# Changes to a minibinder against a transcriptional repressor

The starting design was an 82-residue helical minibinder with no reliably predicted placement on its target, a transcriptional repressor (possibly a single domain) from unclassified Acidobacteriota. All structures and binding effects here were predicted by computer, and none was measured at the bench.

Target: MAPSPSHRVSTGERLNTAETTGKLQQAMATRGIRMTRQRRVILQVMDDAEQHLDVDQILERAQKIDSGVHLVTVYRTIDLLKKQGLIDELDLLHLRGDRHYYETHGPRDHIHVACLRCGKVREFESRLYEQLKEQIARDFHMKVTVSRTEVGGYCAECLQKKGSGE

Starting binder: MRYDREKRRIERRYRRLQRRIRVEGLRRELRRMYRAAEREYERALARPGLSRREERRIFREYEKEARFILDVYEKVLRREQQ

Predicted complex (target, then binder):
């Protein structure tokens, strides 16, 4: 008799929580990379983020889950993820000096829209951007394999603050 | 020791960085990480029968680890001064 896996759903209790089974954690497991407790926490933070995070934000969120997470551990995890091609390092319009933001590496190019005052960064997709890349491929007789565009300005919240213009 | 000069240069970089970092928590983290790299290096060198090639490999691993740690905290220091 074969066991029924559908009878093992736990109600009200999560095995490792939904946060520990995200894209980055699964990708690392598929590559056979050993998953320490602290590395799992850092990957969970990055997988759960709704915005691009810098190192300080990753560390702060990770320490709320496991206070033993250290700065070097965060940088080492980032370095590993970059070497595996799983995340990208972004230097968006030099918003915070030498700060870098990190996003999961994806198959599609996109546009980053940044507020120069508050530093919030959002992704934007458009058919016009795709058409531009197609025109470049035609006009230069090349295959476009990477494209990144950054647009900076002031978000609605910052524009409503009269001080931003005065 | 064969790599004393190079090790002393790394140690001097560590000490300078420790003096420049003013946040006690960051100084403590840097000390913990750097000393862990030193302990691993000393542990690896304590093995009997090491060839010159093995000693070089052990030092290069320590050098790589120590430089990574120092580079990280130097980046943090620059961000704090901005």
């Amino acid at each position: 008799m074969a066991p029924s896996p559908s009878h093992r759903v736990s109600t009200g209790e999560r095995l490792n929580t939904a946060e520990t089974t995200g894209k980055l954690q699964q990708a690392m497991a598929t590559r056979g990379i050993r998953m320490t407790r602290q590395r799992r926490v850092i990957l969970q933070v990055m997988d759960d983020a709704e915005q691009h995070l810098d190192v300080d934000q990753i560390l702060e969120r990770a320490q709320k889950i496991d206070s033993g997470v250290h700065l070097v551990t965060v940088y080492r995890t980032i370095d590993l993820l970059k070497k595996q091609g799983l995340i990208d390092e972004l230097d968006l319009l030099h918003l915070r000096g030498d700060r870098h933001y990190y996003e999961t590496h994806g198959p599609r190019d996109h546009i980053h829209v940044a507020c120069l005052r508050c530093g919030k960064v959002r992704e934007f997709e458009s058919r016009l951007y795709e058409q531009l890349k197609e025109q470049i491929a035609r006009d230069f007789h090349m295959k476009v394999t990477v494209s990144r565009t950054e647009v900076g300005g002031y978000c609605a919240e910052c524009l409503q603050k009269k001080g931003s213009g005065e | 020791m064969r790599y004393d000069r190079e090790k002393r240069r790394i140690e001097r970089r560590y000490r300078r960085l420790q003096r420049r970092i003013r946040v006690e928590g960051l100084r403590r983290e840097l000390r913990r990480m750097y000393r862990a790299a030193e302990r691993e290096y000393e542990r690896a060198l304590a093995r009997p029968g090491l060839s010159r090639r093995e000693e070089r490999r052990i030092f290069r691993e320590y050098e790589k680890e120590a430089r990574f740690i120092l580079d990280v905290y130097e980046k943090v220091l620059r961000r704090e001064q901005q």

## L to M at position 26, V to L at position 72

Neither binder L26, in helix 2, nor binder V72, in helix 3, had an assignable partner. The candidate was disfavored by the calculation. It also lacked a settled placement, so contacts offered no explanation.

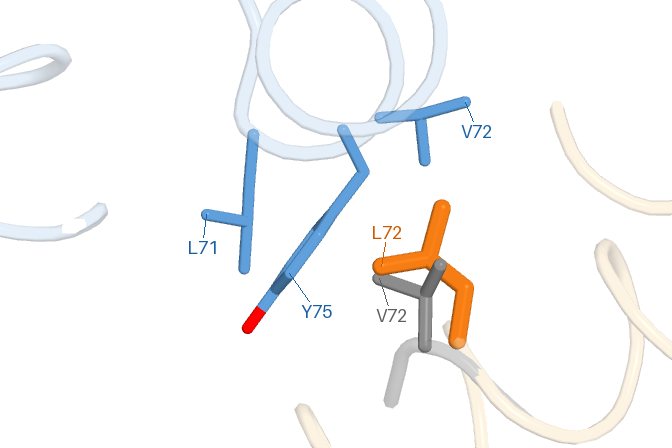
V to L at position 72 near target L71, V72 and Y75, with the old side chain gray, the new orange and target residues blue. Throughout, dashed lines are the polar contacts of just the one model drawn; the description keeps to bonds found in a majority of the models.

## K to E at position 64, R to K at position 79

Binder K64 and R79, both in helix 3, had no defined contacts. The candidate was predicted to bind better and became the running best. E64 formed a salt bridge with target R76, while K79 grazed target D56, Y75 and D98. Reversing a positive charge near an arginine plausibly helped, although neither change was tested alone.

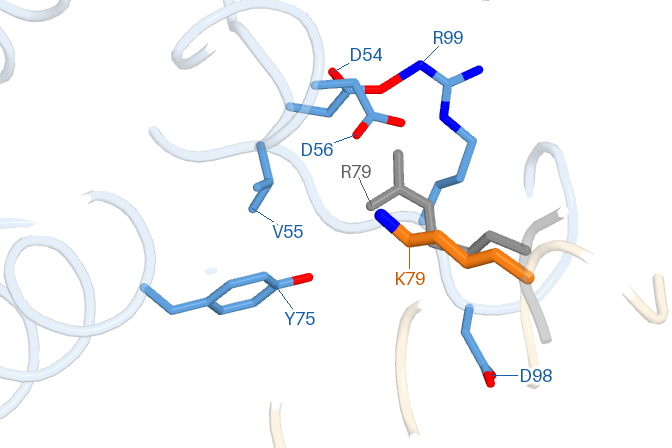
R to K at position 79 near target D56, Y75 and D98.

## E to K at position 29, R to L at position 32

From helix 2, binder E29 and R32 both hydrogen-bonded to target H70. Predicted affinity fell sharply, and the binder lost its defined placement. Neither new side chain can accept a hydrogen bond, and leucine cannot donate one, which may have loosened the hold on H70.

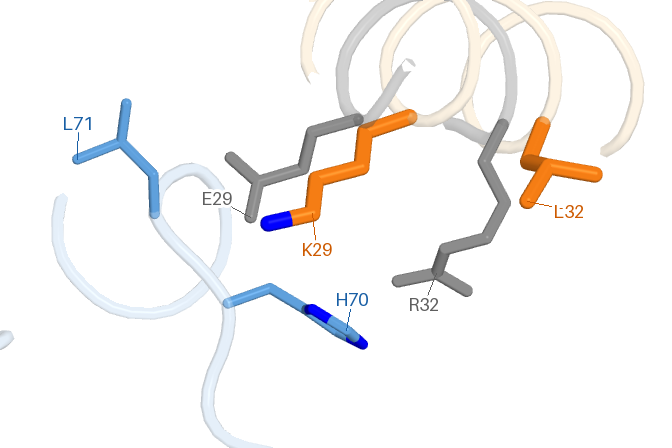
E to K at position 29 and R to L at position 32 near target H70 and L71.

## R to I at position 32, M to H at position 33

Binder R32 hydrogen-bonded to target H70, and M33 brushed target V72. The modelled interface improved greatly, making this the running best. I32 only skimmed target H70, but H33 hydrogen-bonded to it and packed against both H70 and V72. Binder E29 and Y73 gained hydrogen bonds to the backbone of target L71 and V72, respectively. Histidine seemingly took over arginine's polar role while adding a packing surface, though isoleucine may also have contributed.

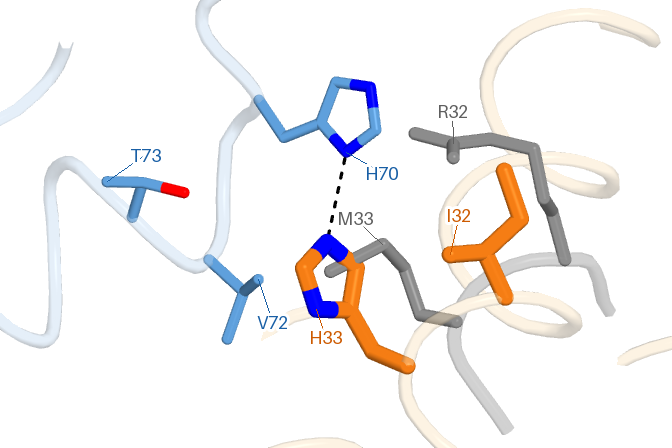
R to I at position 32 and M to H at position 33 near target H70, V72 and T73.

## E to D at position 64, I to Y at position 69

Binder E64 had no persistent contact at this stage, and I69 lightly touched target V72. The candidate was predicted to bind far worse and could not be placed reliably. Tyrosine may have been too bulky, and aspartate suits helices less than glutamate does.

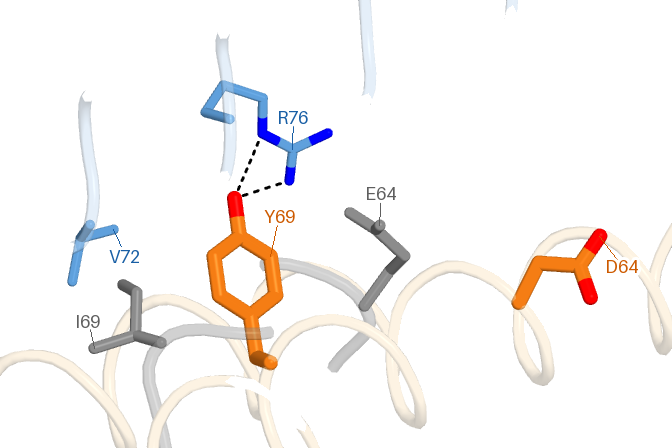
E to D at position 64 and I to Y at position 69 near target V72 and R76.

## E to D at position 65, F to N at position 68

Binder E65 formed a salt bridge with target R76, and F68 lay against target V72, Y75, R76 and D79. The calculation strongly disfavored the pair. No dependable arrangement remained, perhaps because aspartate has less reach and asparagine cannot replace a broad nonpolar ring.

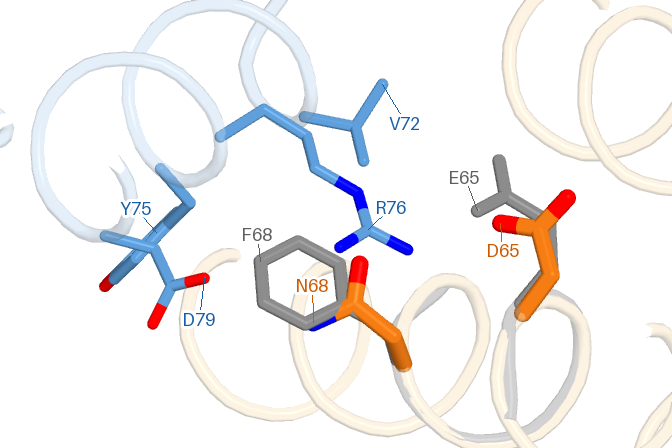
E to D at position 65 and F to N at position 68, overlaid on the earlier pose near target V72, Y75, R76 and D79.

## L to K at position 26, I to T at position 69

Binder L26 had no lasting partner, and I69 grazed target V72. Predicted affinity rose, and both changes entered the running best. K26 packed against target L71, while T69 stayed in marginal contact with target V72. Lysine's long hydrocarbon stem may have covered the leucine while leaving its charge in water, but its effect was not isolated.

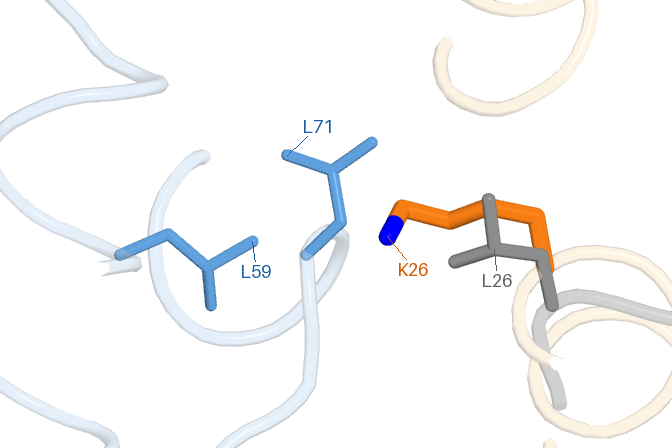
L to K at position 26 near target L59 and L71.

## Y to W at position 73, K to Y at position 75

Binder Y73 packed against target L71 and V72 and hydrogen-bonded to the latter's backbone. Binder K75 rested on target Y75. The modelled interface deteriorated badly. Both new rings kept those packing partners, but position 73's hydrogen bond and binder K26's packing disappeared. New contacts from binder E29 and V76 did not compensate, suggesting that the lost hydroxyl mattered more than added aromatic bulk.

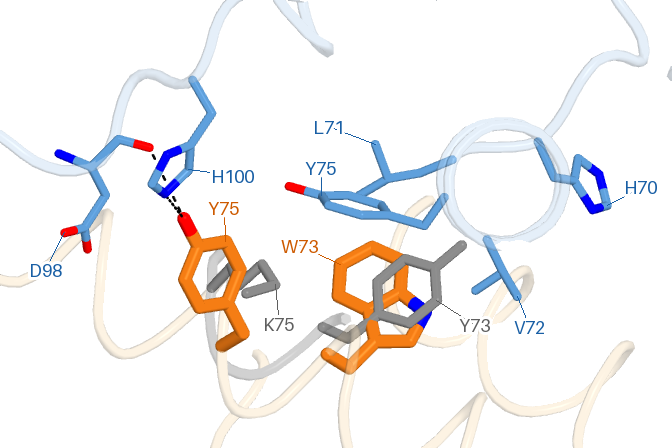
Y to W at position 73 and K to Y at position 75 near target L71, V72 and Y75.

## V to S at position 23, K to L at position 75

Binder V23 sat in a loop without a regular partner, and K75 leaned on target Y75. Predicted affinity was essentially unchanged, so the running best stood. S23 remained unengaged and L75 kept the packing, suggesting that this contact needed hydrocarbon more than charge.

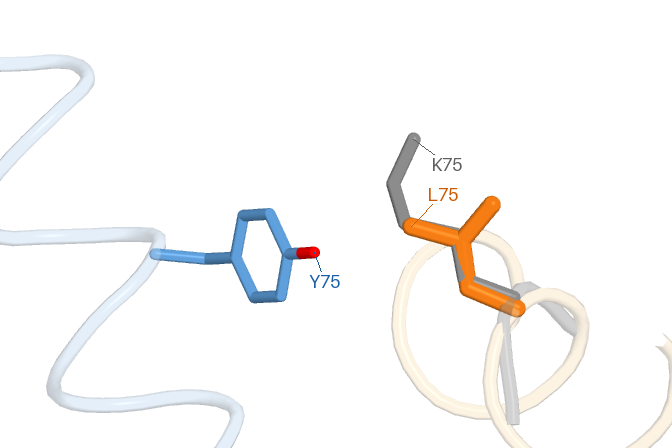
K to L at position 75 beside target Y75.

## H to F at position 33, Q to K at position 82

Binder H33 hydrogen-bonded to target H70 and packed against H70 and V72, while the terminal Q82 had no stable contact. The changes were predicted to weaken binding. F33 kept the packing without the bond, and K82 brushed target G97 and D98. Binder E29 switched its hydrogen bond from target L71 to H70, and binder K26 and Y73 stopped packing against L71. Losing the polar ring may have unsettled this whole patch.

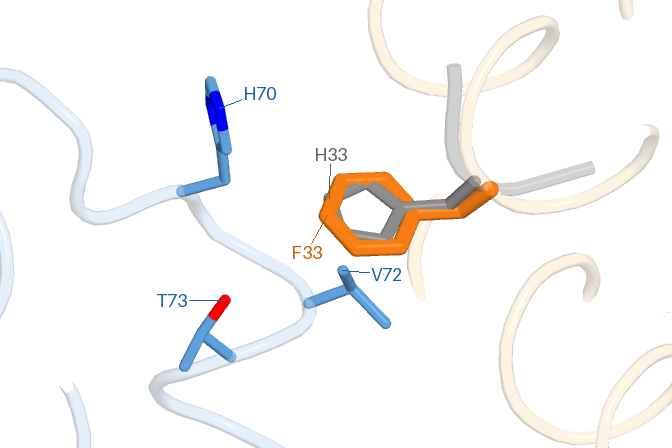
H to F at position 33 near target H70, V72 and T73.

## K to V at position 26, E to Q at position 64

Binder K26 lay against target L71, and E64 was again salt-bridged to target R76 in the running best. Predicted affinity fell steeply. Neither replacement held a contact, probably because valine was too short and glutamine lacked the charge.

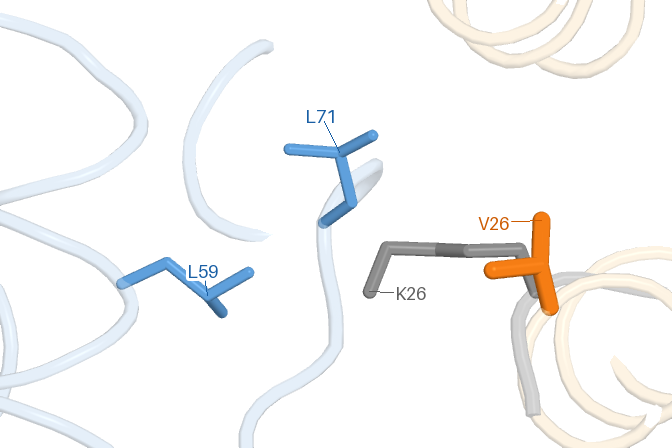
K to V at position 26 near target L59 and L71.

## H to W at position 33, F to Q at position 68

Binder H33 engaged target H70 and V72, and F68 covered target V72, Y75, R76 and D79. The candidate was heavily disfavored by the calculation and had no trustworthy placement. Tryptophan may have crowded one site while glutamine removed aromatic packing from the other.

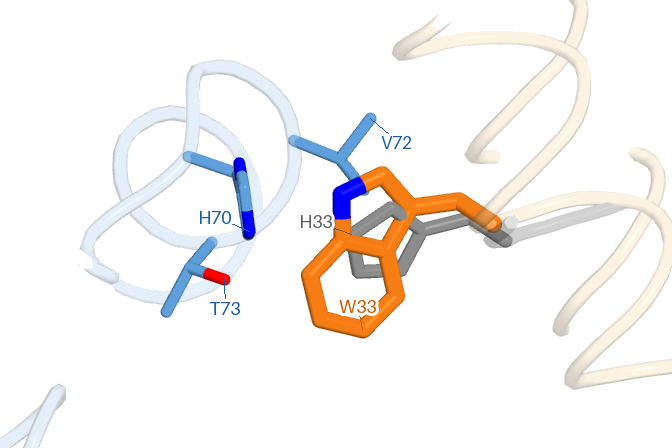
H to W at position 33 near target H70, V72 and T73.

## H to Y at position 33, K to P at position 75

Binder H33 bonded to target H70, and K75 packed against target Y75. This pair was predicted to bind much worse. Y33 kept histidine's packing and hydrogen-bonded to target H70 and T73, whereas P75 lost steady contact. Proline probably disrupted helix 3, so tyrosine's own effect remained unclear.

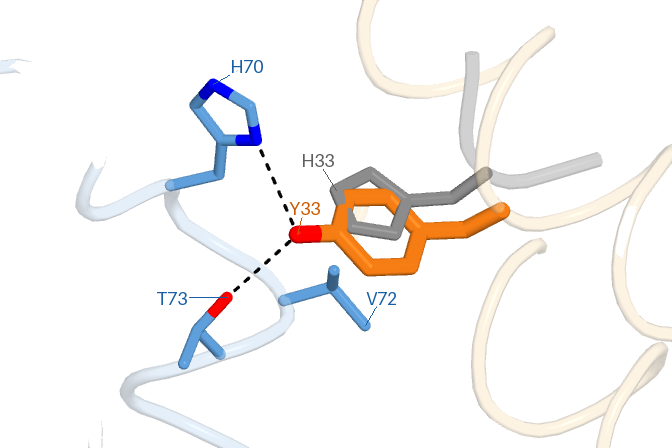
H to Y at position 33 near target H70, V72 and T73.

## E to L at position 64, K to Q at position 75

Binder E64 paired with target R76, and K75 lay on target Y75. The modelled interface deteriorated. L64 found no consistent partner, although Q75 hydrogen-bonded to target Y75 and binder E65 gained a backbone hydrogen bond with target R76. These bonds apparently did not repay the lost salt bridge and packing.

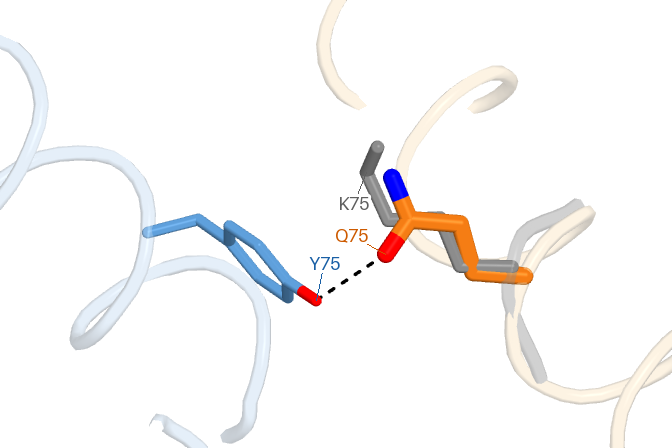
K to Q at position 75 beside target Y75.

## F to D at position 68, V to M at position 76

Binder F68 spanned target V72, Y75, R76 and D79, while V76 just reached target L71. The changes were predicted to weaken binding greatly, leaving no reliable placement. Aspartate removed the ring and may also have been repelled by target D79.

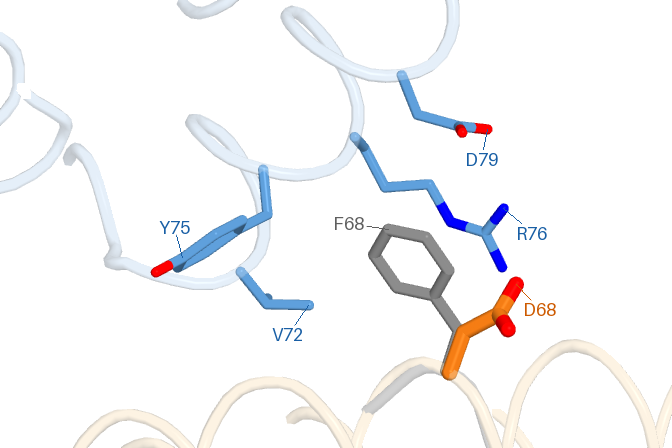
F to D at position 68, overlaid on the earlier pose near target V72, Y75, R76 and D79.

## E to D at position 64, F to V at position 68

Binder E64 and F68 both met target R76, with the ring also covering V72, Y75 and D79. Predicted affinity fell a long way. The binder shifted, and V68 missed target V72. D64 formed a salt bridge with target K83 but approached the like-charged D79. Binder R67 and K75 gained polar contacts, while K26, E29 and Y73 lost their hold on target L71. A smaller anchor and a shorter acid apparently could not maintain the earlier alignment.

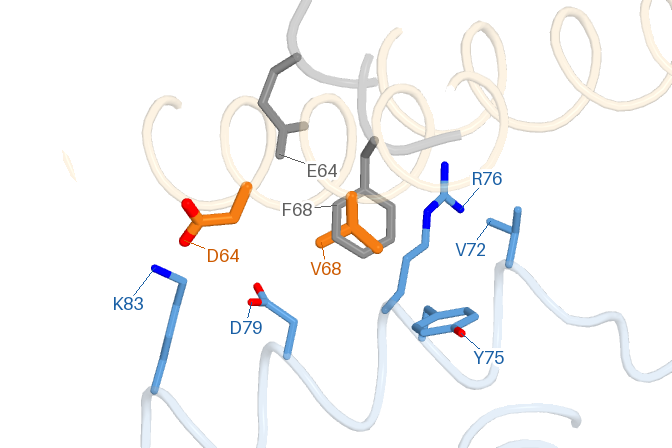
E to D at position 64 and F to V at position 68 near target V72, Y75, R76, D79 and K83.

## F to S at position 68, V to L at position 76

Binder F68 sat against target V72, Y75, R76 and D79, and V76 skimmed target L71. The calculation strongly disfavored this candidate and could not place it with confidence. Small, polar serine probably left the ring's site uncovered, although leucine's part was not separated.

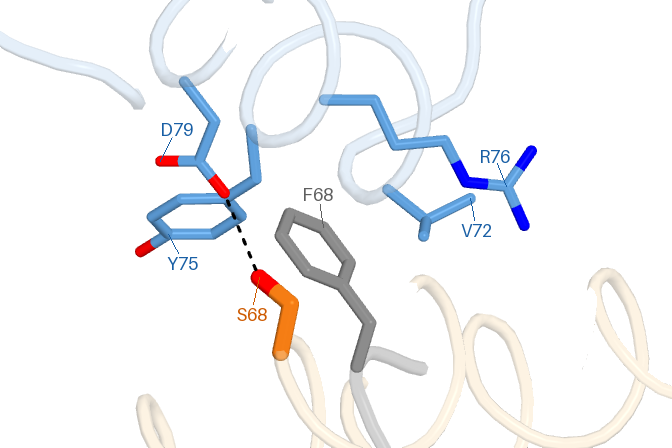
F to S at position 68, overlaid on the earlier pose near target V72, Y75, R76 and D79.

## The overall best design

The seventh candidate was the overall best, carrying K26, I32, H33, E64, T69 and K79. It was predicted to bind far better than the start, with a confidently modelled interface.

Final binder: MRYDREKRRIERRYRRLQRRIRVEGKRRELRIHYRAAEREYERALARPGLSRREERRIFREYEEEARFTLDVYEKVLRKEQQ

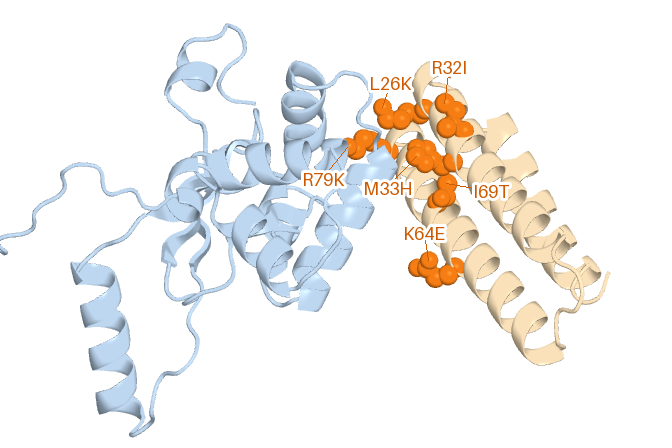
The final complex, with the target pale blue, the binder pale orange and changed side chains as orange spheres.

Around target H70, L71 and V72, the predictions favored side chains that combined packing with hydrogen bonding. Binder H33 bonded to H70, while binder E29 and Y73 bonded to the target backbone. Binder K26 and V72 added hydrocarbon contact with target L71.

Along the target helix, they favored the broad ring of binder F68, with a hydrocarbon stretch at position 75, from lysine or leucine, against target Y75. Complementary charges flanked this packing: binder E64 and E65 paired with target R76, and binder K79 with target D56.

The predictions disfavored candidates with smaller or polar residues at binder position 68, shortened or neutralized acids facing target R76, lost hydrogen bonds at positions 29, 33 or 73, or proline in helix 3. Because the changes came in pairs, each preference at a single position remained an inference.